The target is 60S ribosomal protein L41 from Ochrophyta: MQIFVGSNAYEVDPSTSVEALKLQIENAEFVPAHQICLMNGADELEEGTLETNGVEGDDALEMRMAVTSGMRKKWKKKRMRRLRRKRRKMRQRAR

The starting antibody Fv, with VH and VL each numbered sequentially: VH: QVQLVQSGAEVKKPGASVKVSCKAFGYTFTYLSIHWVRQAPGQGLEWVGWIRPYSGKTNYAQKFQGRVTMTRDTSISTAYMELSRLRSDDTAVYYCARKGGFGSPGGIWGQGTMVTVSS VL: DIQMTQSPSSVSASVGDRVTIACRASESISNYLNWYQQRPGKAPQLLIYAASNLESGVPSRFSGSGSGTDFTLTINSLQPEDFATYYCQQYYGRRPTFGGGTKLEIK

In silico complex, binder last:
Amino acid sequence: MQIFVGSNAYEVDPSTSVEALKLQIENAEFVPAHQICLMNGADELEEGTLETNGVEGDDALEMRMAVTSGMRKKWKKKRMRRLRRKRRKMRQRAR
Amino acid sequence: QVQLVQSGAEVKKPGASVKVSCKAFGYTFTYLSIHWVRQAPGQGLEWVGWIRPYSGKTNYAQKFQGRVTMTRDTSISTAYMELSRLRSDDTAVYYCARKGGFGSPGGIWGQGTMVTVSS
Amino acid sequence: DIQMTQSPSSVSASVGDRVTIACRASESISNYLNWYQQRPGKAPQLLIYAASNLESGVPSRFSGSGSGTDFTLTINSLQPEDFATYYCQQYYGRRPTFGGGTKLEIK
């Protein structure tokens, strides 16, 4: 089936993994696959297949580049949550 | 050319079931969802549900949960809608439509199937 | 589910008139709104997708506007073939819903 990433068409299948699609984009557009974030509306495609993410023929995905800092922002967010939880636990103990 | 062809009109008694078919032509059936929409005489359009033909996944309007079953046969590019425990207010034209953008019914509709439920 | 309210429920107008049909969503649907035309005895036909994009083959006298909760379909220079019922439909939520329809009668 044909889908669009930005203005570029890609030949894929409902069973195509999100990882495999990112590798196709890397090969075609010369961008690192690990820096590719694919959006279907508000939802990011992170794992599974195009079918499990609800992507069908003629759908248009948005590509965003997660530069090293963008990936670090996501990692920072997870780290900040862990630190906030740890800080809350320490405050509970100090009672 | 892309088209959807539905099965013929049906007359049923209350409490029976009906199964309407929708055969797809001119595109790869498994790539696009099929929506079902009904219209009672003189009334507006009512979304019944959709099926994704690749996986067979379905999503039904809450009103039809437990009474509707949507299936497909990928070998003959055909979608089906079965409605059970029929009531007189299920009398309507039932349409299939090929998916448009973002989960909506598309610009390709079947001709409609009249289902009449009368005692 | 997201409720769609159309107004007016019917309108009568003359050939050449400008007609505007309104559609309101119970919550923001961004631009995920379609407009359909249904002629008597026929299946619905898509006129406009994503609030403002004309479907291929639709005359330029049709236009759509709006975002969020308030949307309009406008027909400029009404023609005899525009006698039909018009429906809006949201596809933002998991379950699409239709407006109640607007019947357009041409004098």

All structures and effects on binding here are computed, not measured.

Would VH Phe102Pro and VL Arg94Lys, at two positions with no steady hold on the target, hurt how this binder sticks? No, they are predicted to help, and this variant becomes the current lead. The binder shifts, and VH Pro102 rests against target Phe4, while VL Lys94 makes no lasting contact. VH Arg52 gains hydrogen bonds to the backbone of target Gly54 and Val55, and VH Lys99 meets target Asp58. Proline may stiffen CDR-H3 in a useful shape, though neither edit is tested alone.

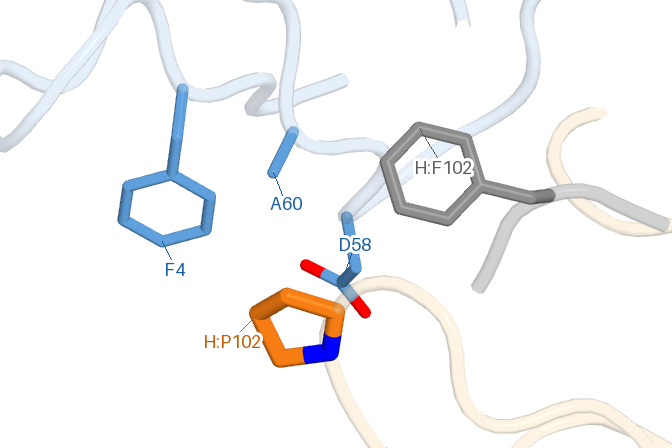
VH Phe102Pro near target Phe4, Asp58 and Ala60, with the old side chain gray, the new one orange and the target's residues blue. The close-ups each come from a single predicted structure, whose polar contacts are dashed; the discussion ignores those that don't recur across predictions.

Is there any binding penalty from VH Tyr31Arg with VL Tyr92Val? In the current lead, VH Tyr31 lies against target Met1 and Pro14 and shares a backbone hydrogen bond with target Gly57, while VL Tyr92 touches target Ala42. A large penalty is predicted, and both edits are dropped. The variant cannot be placed reliably, so its contacts are unknown. Charged, flexible arginine may be a poor substitute for a ring on a nonpolar patch, and the smaller valine may also contribute.

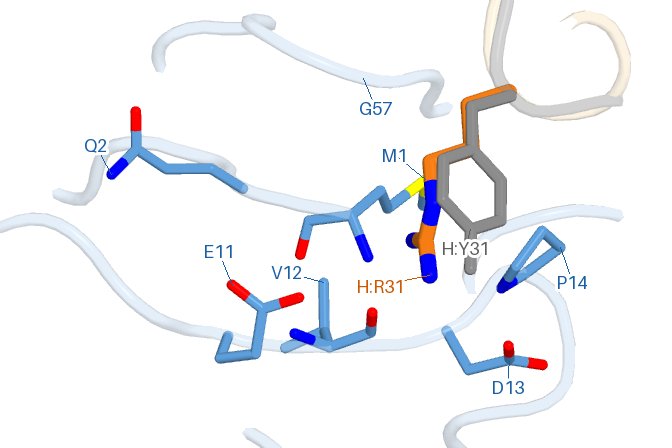
VH Tyr31Arg, overlaid on the earlier pose, near target Met1, Pro14 and Gly57.

How do VH Leu32Tyr and VH Ser33Gly alter the way the binder recognises the target? VH Leu32 sits against target Glu56 and Gly57, and VH Ser33 hydrogen-bonds to that glutamate through both backbone and side chain. Predicted recognition improves, and both edits join the current lead. In an adjusted pose, VH Tyr32 covers target Gly57 and Asp58 and hydrogen-bonds to the aspartate, while VH Gly33 keeps the backbone bond. Tyrosine plausibly suits this acidic loop because it offers a hydroxyl as well as a packing surface.

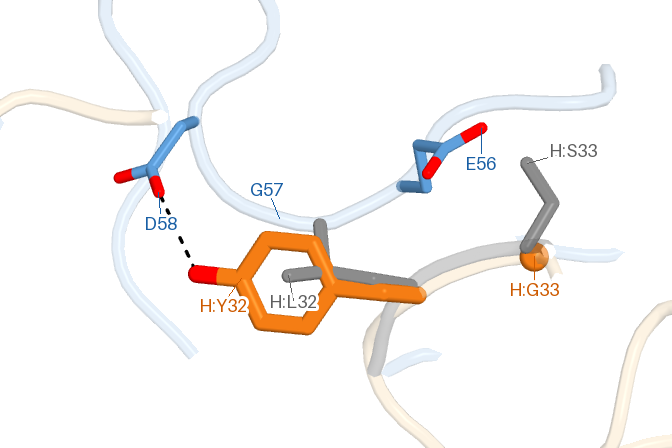
VH Leu32Tyr and Ser33Gly beside target Glu56, Gly57 and Asp58.

Would VH Ser104Gln and VL Gly93Ser, which replace residues with no consistent target contact, weaken binding? No, they are expected to strengthen it, and the current lead takes on both. The pose moves, but neither new residue settles on the target, so the contacts do not explain the gain.

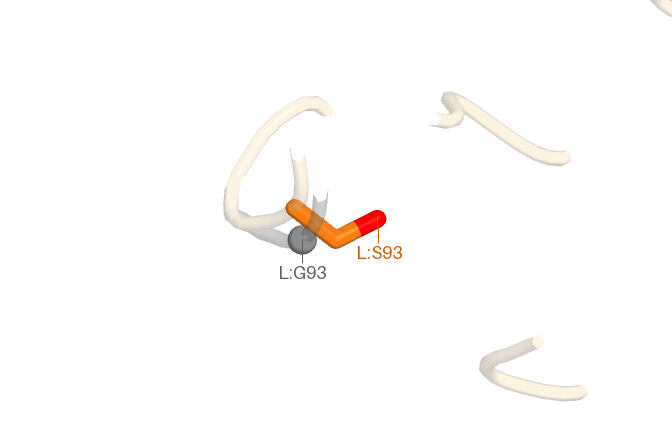
VL Gly93Ser, with no target residue close enough to be drawn.

Do VH Tyr32Leu and VL Asn31Phe carry a binding penalty? VH Tyr32 lies over target Gly57 and Asp58 and bonds to the latter, whereas VL Asn31 has no steady partner. Yes, the computed penalty is large, and the current lead stands. VH Leu32 touches only target Gly57, and VL Phe31 stays unengaged. As the pose shifts, VH Ser55 loses its backbone bond to target Glu51, VH Arg52 gains a salt bridge to target Glu56, and VL Tyr92 meets target Ala42. These gains apparently cannot replace tyrosine's hold on the aspartate.

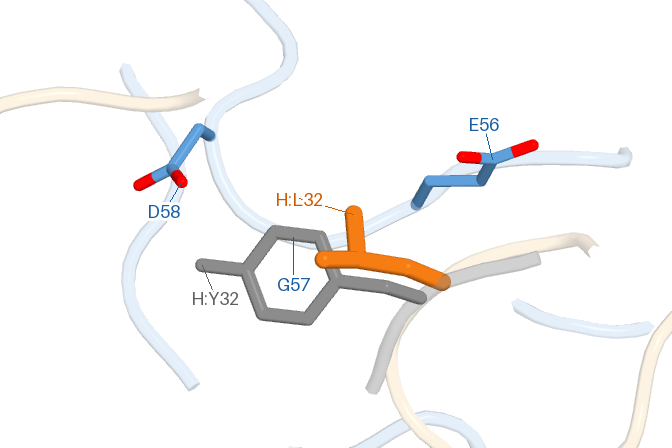
VH Tyr32Leu beside target Glu56, Gly57 and Asp58.

What do VH Tyr54Asn and VH Gly101Trp do to recognition? VH Tyr54 leans on target Pro14 and Glu51, and VH Gly101 just grazes target Asp58. Modelled recognition worsens sharply, so neither edit is kept. VH Asn54 retains the same neighbours and VH Trp101 presses against target Asp58, but the binder moves: VH Arg52 pairs with target Glu56, and VH Ser55 loses its backbone bond to target Glu51. Asparagine may cover the proline less well than a ring does, or tryptophan may distort CDR-H3.

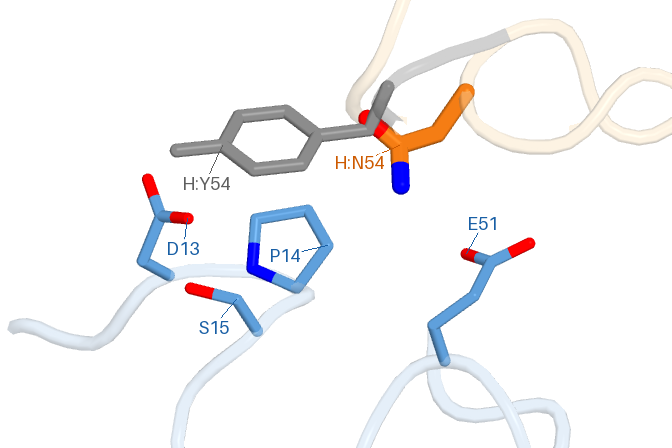
VH Tyr54Asn near target Asp13, Pro14, Ser15 and Glu51.

Would VH Gly33Ser with VH Pro105Asp loosen the binder's grip? VH Gly33 bonds to target Glu56 through its backbone, and VH Pro105 has no stable contact. No real effect is predicted, and the current lead is unchanged. VH Ser33 adds a side-chain hydrogen bond to target Glu56, VH Asp105 finds no partner, and in the shifted pose VH Ser55 loses its backbone bond to target Glu51. Gain and loss may cancel, or the serine hydroxyl may simply matter little.

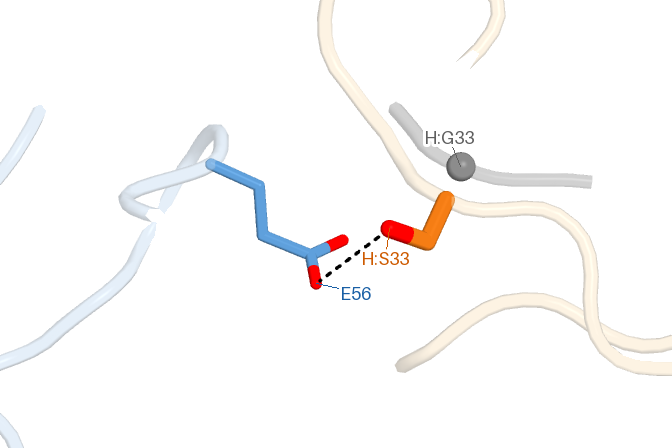
VH Gly33Ser next to target Glu56.

Is there a cost to binding from VH Tyr32Ile and VH Ser55Asn? VH Tyr32 engages target Gly57 and Asp58, while VH Ser55 nestles against target Glu51, bonding through backbone and side chain. Yes, a heavy cost is predicted, and the variant is set aside. No dependable pose emerges. Isoleucine has no hydroxyl to offer the aspartate, and asparagine may be too large for serine's close fit, so either edit could be responsible.

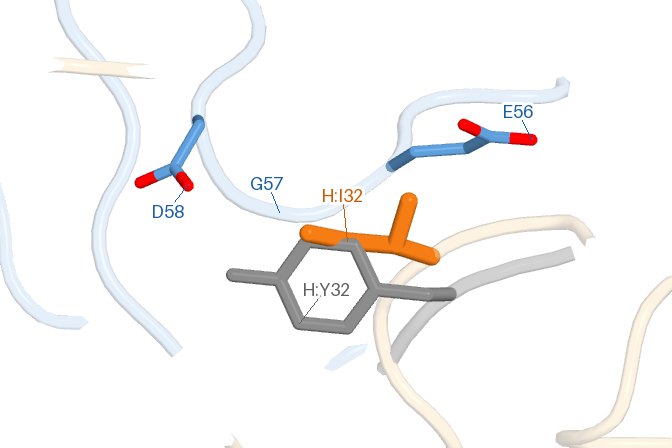
VH Tyr32Ile with target Glu56, Gly57 and Asp58.

How does recognition respond to VH Tyr32Asn and VL Tyr49Asn? The VH tyrosine contacts target Gly57 and Asp58, and the VL tyrosine, a framework residue, rests on target Ala94. Recognition is predicted to worsen, and the current lead stays. VH Asn32 bonds to the backbone of target Gly57 but lets go of the aspartate, and VL Asn49 has no steady contact. After a shift, VH Arg52 forms a salt bridge with target Glu56 and VL Tyr32 bonds to the backbone of target Ala42. The new polar contacts probably fall short of replacing the aromatic packing.

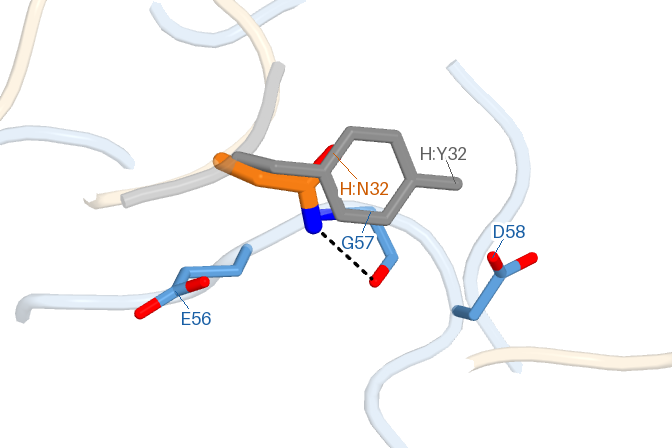
VH Tyr32Asn near target Glu56, Gly57 and Asp58.

Would VH Lys99Arg and VH Gly101Asp hurt attachment? VH Lys99 lies along target Glu56, bonds to the backbone of target Gly57 and forms a salt bridge with target Asp59, while VH Gly101 brushes target Asp58. Yes, they are predicted to hurt badly, and both are discarded. The variant's placement is too uncertain to read. Arginine keeps the charge, but its broader tip may not fit, and an aspartate beside this acidic loop could be repelled.

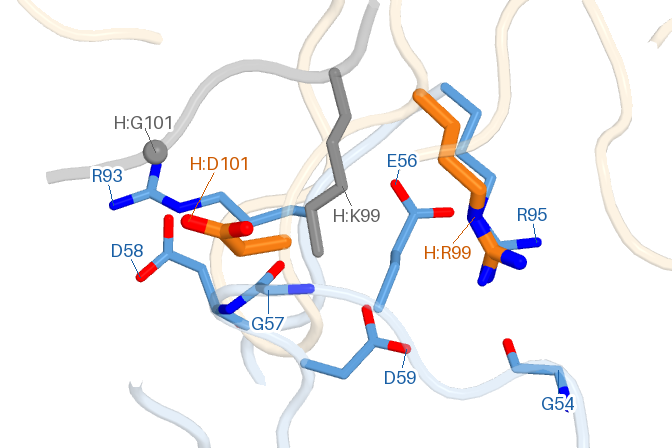
VH Lys99Arg and Gly101Asp, overlaid on the earlier pose, near target Glu56, Gly57, Asp58 and Asp59.

Any binding penalty from VH Tyr32Arg with VH Gly101Gln? Both old residues border target Asp58, the tyrosine packing and hydrogen-bonding there and the glycine only skimming it. Yes, the modelled penalty is severe, and the current lead is retained. With no trustworthy pose the cause is uncertain. A positive charge may be no replacement for tyrosine's shape even beside acidic residues, or VH position 101 may have little tolerance for a side chain.

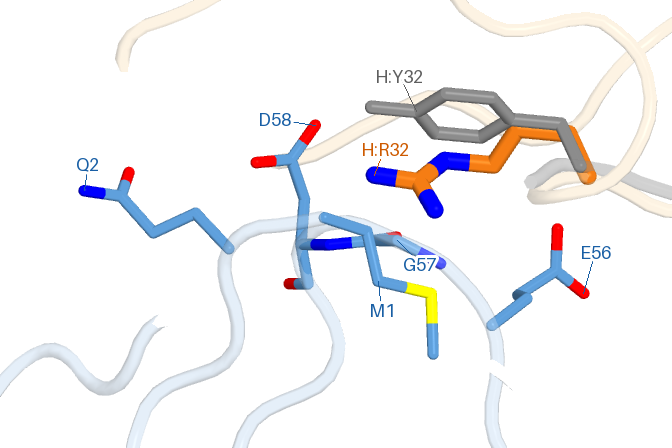
VH Tyr32Arg, overlaid on the earlier pose, near target Met1, Glu56, Gly57 and Asp58.

How do VH Gly100Leu and VL Asn31Arg change recognition? VH Gly100 lightly touches target Ala94, and VL Asn31 has no regular contact. Computed recognition worsens, and the edits are left behind. Neither new side chain engages the target steadily, and as the binder moves, VH Pro102 loses the contact it has with target Asp58 in the current lead. Glycine may permit a CDR-H3 shape that leucine disfavors.

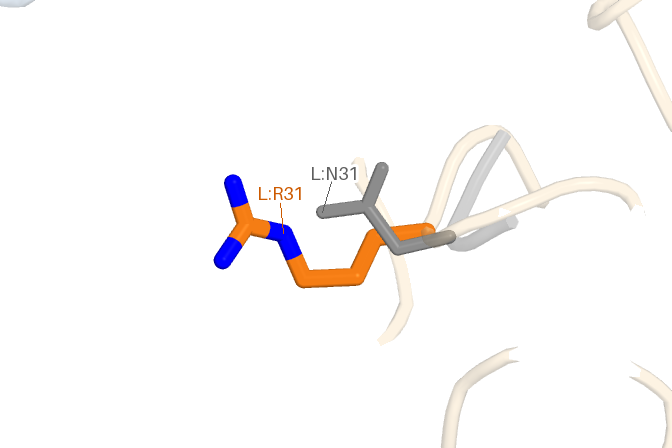
VL Asn31Arg, with no target residue near enough to be shown.

Would VH Arg52Thr and VH Lys99Gly make the binder stick less well? VH Arg52 forms a salt bridge with target Glu51 and bonds to the backbone of target Gly54 and Val55, while VH Lys99 pairs with target Asp59. Yes, predicted binding is far poorer, and the variant is not kept. No convincing complex is obtained. The likely reason is the removal of positive charges facing an acidic surface, although their separate shares are unknown.

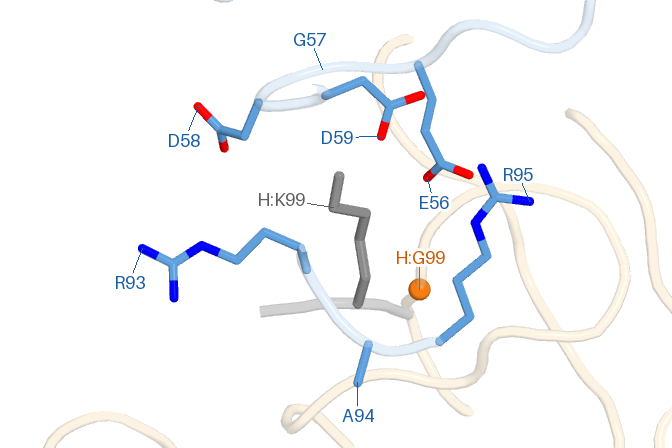
VH Lys99Gly, overlaid on the earlier pose, near target Glu56, Gly57, Asp59 and Arg95.

Does binding pay a price for VH Gly100Gln and VH Pro102Tyr? The glycine only just reaches target Ala94, and the proline sits against target Asp58. Yes, a penalty is predicted, and the current lead holds. In the altered pose, VH Gln100 has no stable partner, VH Tyr102 lies on target Phe4 and Ala60, and VL Tyr92 touches target Ala42. The added nonpolar contact may not make up for losing the loop shape that glycine and proline support.

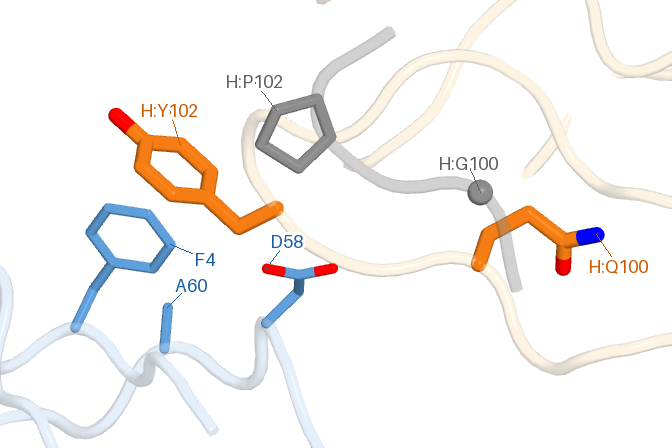
VH Pro102Tyr and Gly100Gln with target Phe4, Asp58 and Ala60.

What happens to recognition with VH Tyr54Ser and VH Ser55Lys? The tyrosine rests on target Pro14 and Glu51, and the serine hydrogen-bonds to that glutamate. Recognition is expected to worsen greatly, so neither edit goes forward. The binding pose is unresolved. Lysine might seem a natural partner for glutamate, but it may be too long for this spot, and the neighbouring edit removes the ring that covers the proline.

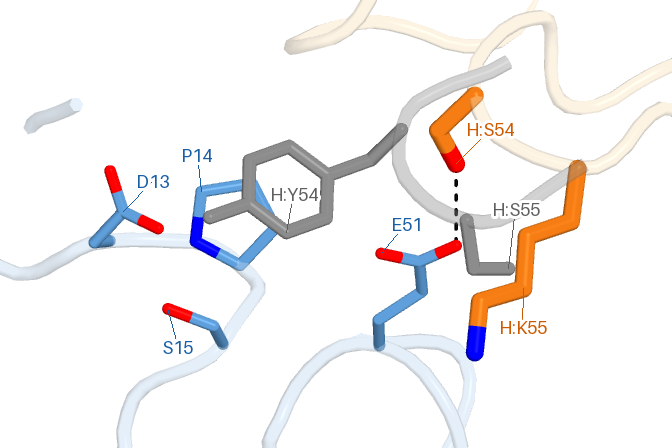
VH Tyr54Ser and Ser55Lys near target Asp13, Pro14, Ser15 and Glu51.

Would VH Gly33Glu and VH Ser55Gly harm binding? VH Gly33 makes a backbone bond to target Glu56, and VH Ser55 holds target Glu51 by backbone and hydroxyl. Yes, serious harm is predicted, and the current lead remains. No pose is firm enough to show new contacts. The added glutamate probably crowds or repels target Glu56, while glycine at VH position 55 gives up the hydroxyl.

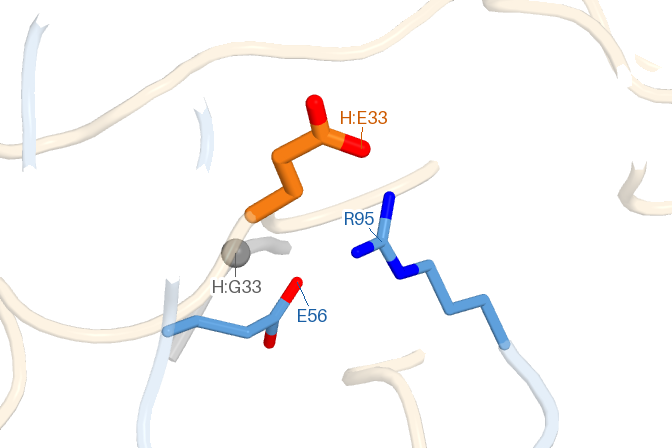
VH Gly33Glu, overlaid on the earlier pose, near target Glu56 and Arg95.

Is there a binding penalty for VH Arg52Asn with VL Asn34Tyr? VH Arg52 spans target Glu51, Gly54 and Val55, and VL Asn34 makes glancing contact with target Ala94 and Arg95. Yes, a steep one is computed, and the edits are dropped. The variant has no well-defined placement. Asparagine lacks arginine's reach and charge, and the bulky tyrosine could crowd the target's C-terminus.

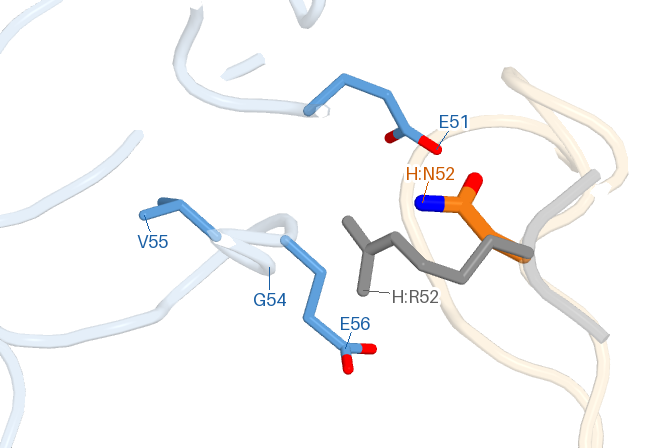
VH Arg52Asn, overlaid on the earlier pose, near target Glu51, Gly54, Val55 and Glu56.

How do VH Lys99Trp and VL Tyr49Thr affect recognition? VH Lys99 engages target Glu56, Gly57 and Asp59, and VL Tyr49 lies against target Ala94. Predicted recognition is far worse, and the current lead is kept. The new contacts cannot be assigned with confidence. Tryptophan cannot form lysine's salt bridge and may be too bulky, while threonine may fall short of the alanine.

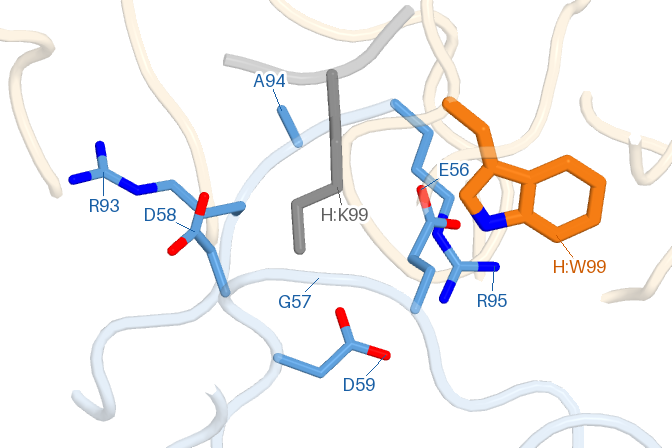
VH Lys99Trp, overlaid on the earlier pose, near target Glu56, Gly57, Asp59 and Ala94.

The best design overall is the fourth variant, which carries VH Leu32Tyr, Ser33Gly, Phe102Pro and Ser104Gln with VL Gly93Ser and Arg94Lys. Its predicted binding is far better than that of the start, and its interface is modelled with moderate confidence.

Its sequence is: VH: QVQLVQSGAEVKKPGASVKVSCKAFGYTFTYYGIHWVRQAPGQGLEWVGWIRPYSGKTNYAQKFQGRVTMTRDTSISTAYMELSRLRSDDTAVYYCARKGGPGQPGGIWGQGTMVTVSS VL: DIQMTQSPSSVSASVGDRVTIACRASESISNYLNWYQQRPGKAPQLLIYAASNLESGVPSRFSGSGSGTDFTLTINSLQPEDFATYYCQQYYSKRPTFGGGTKLEIK

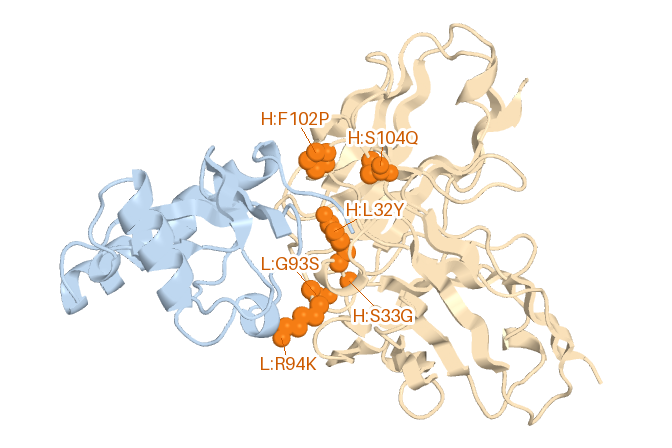
The whole final complex, with the target pale blue, the binder pale orange and the side chains that differ from the start as orange spheres.

The predictions favor a binder that grips the target's acidic stretch from Glu51 to Asp59 with its VH loops. Positive charge is favored at VH Arg52, which pairs with target Glu51, and at VH Lys99, which pairs with target Asp59, and both also bond to the target's backbone. Tyrosine is preferred at VH position 32, where it packs and hydrogen-bonds at target Asp58. Aromatic rings also appear useful at VH positions 31 and 54, around target Met1 and Pro14, and at VL position 49, against target Ala94.

Between these, the predictions favor compact residues: glycine or serine at VH position 33, serine at VH position 55 beside target Glu51, and VH Gly100, Gly101 and Pro102 in CDR-H3. They disfavor acidic side chains facing the acidic loop, bulk in place of those glycines, loss of the contacting tyrosines, and positive charge added without regard to fit. Because every variant changes two residues together, each of these preferences remains an inference.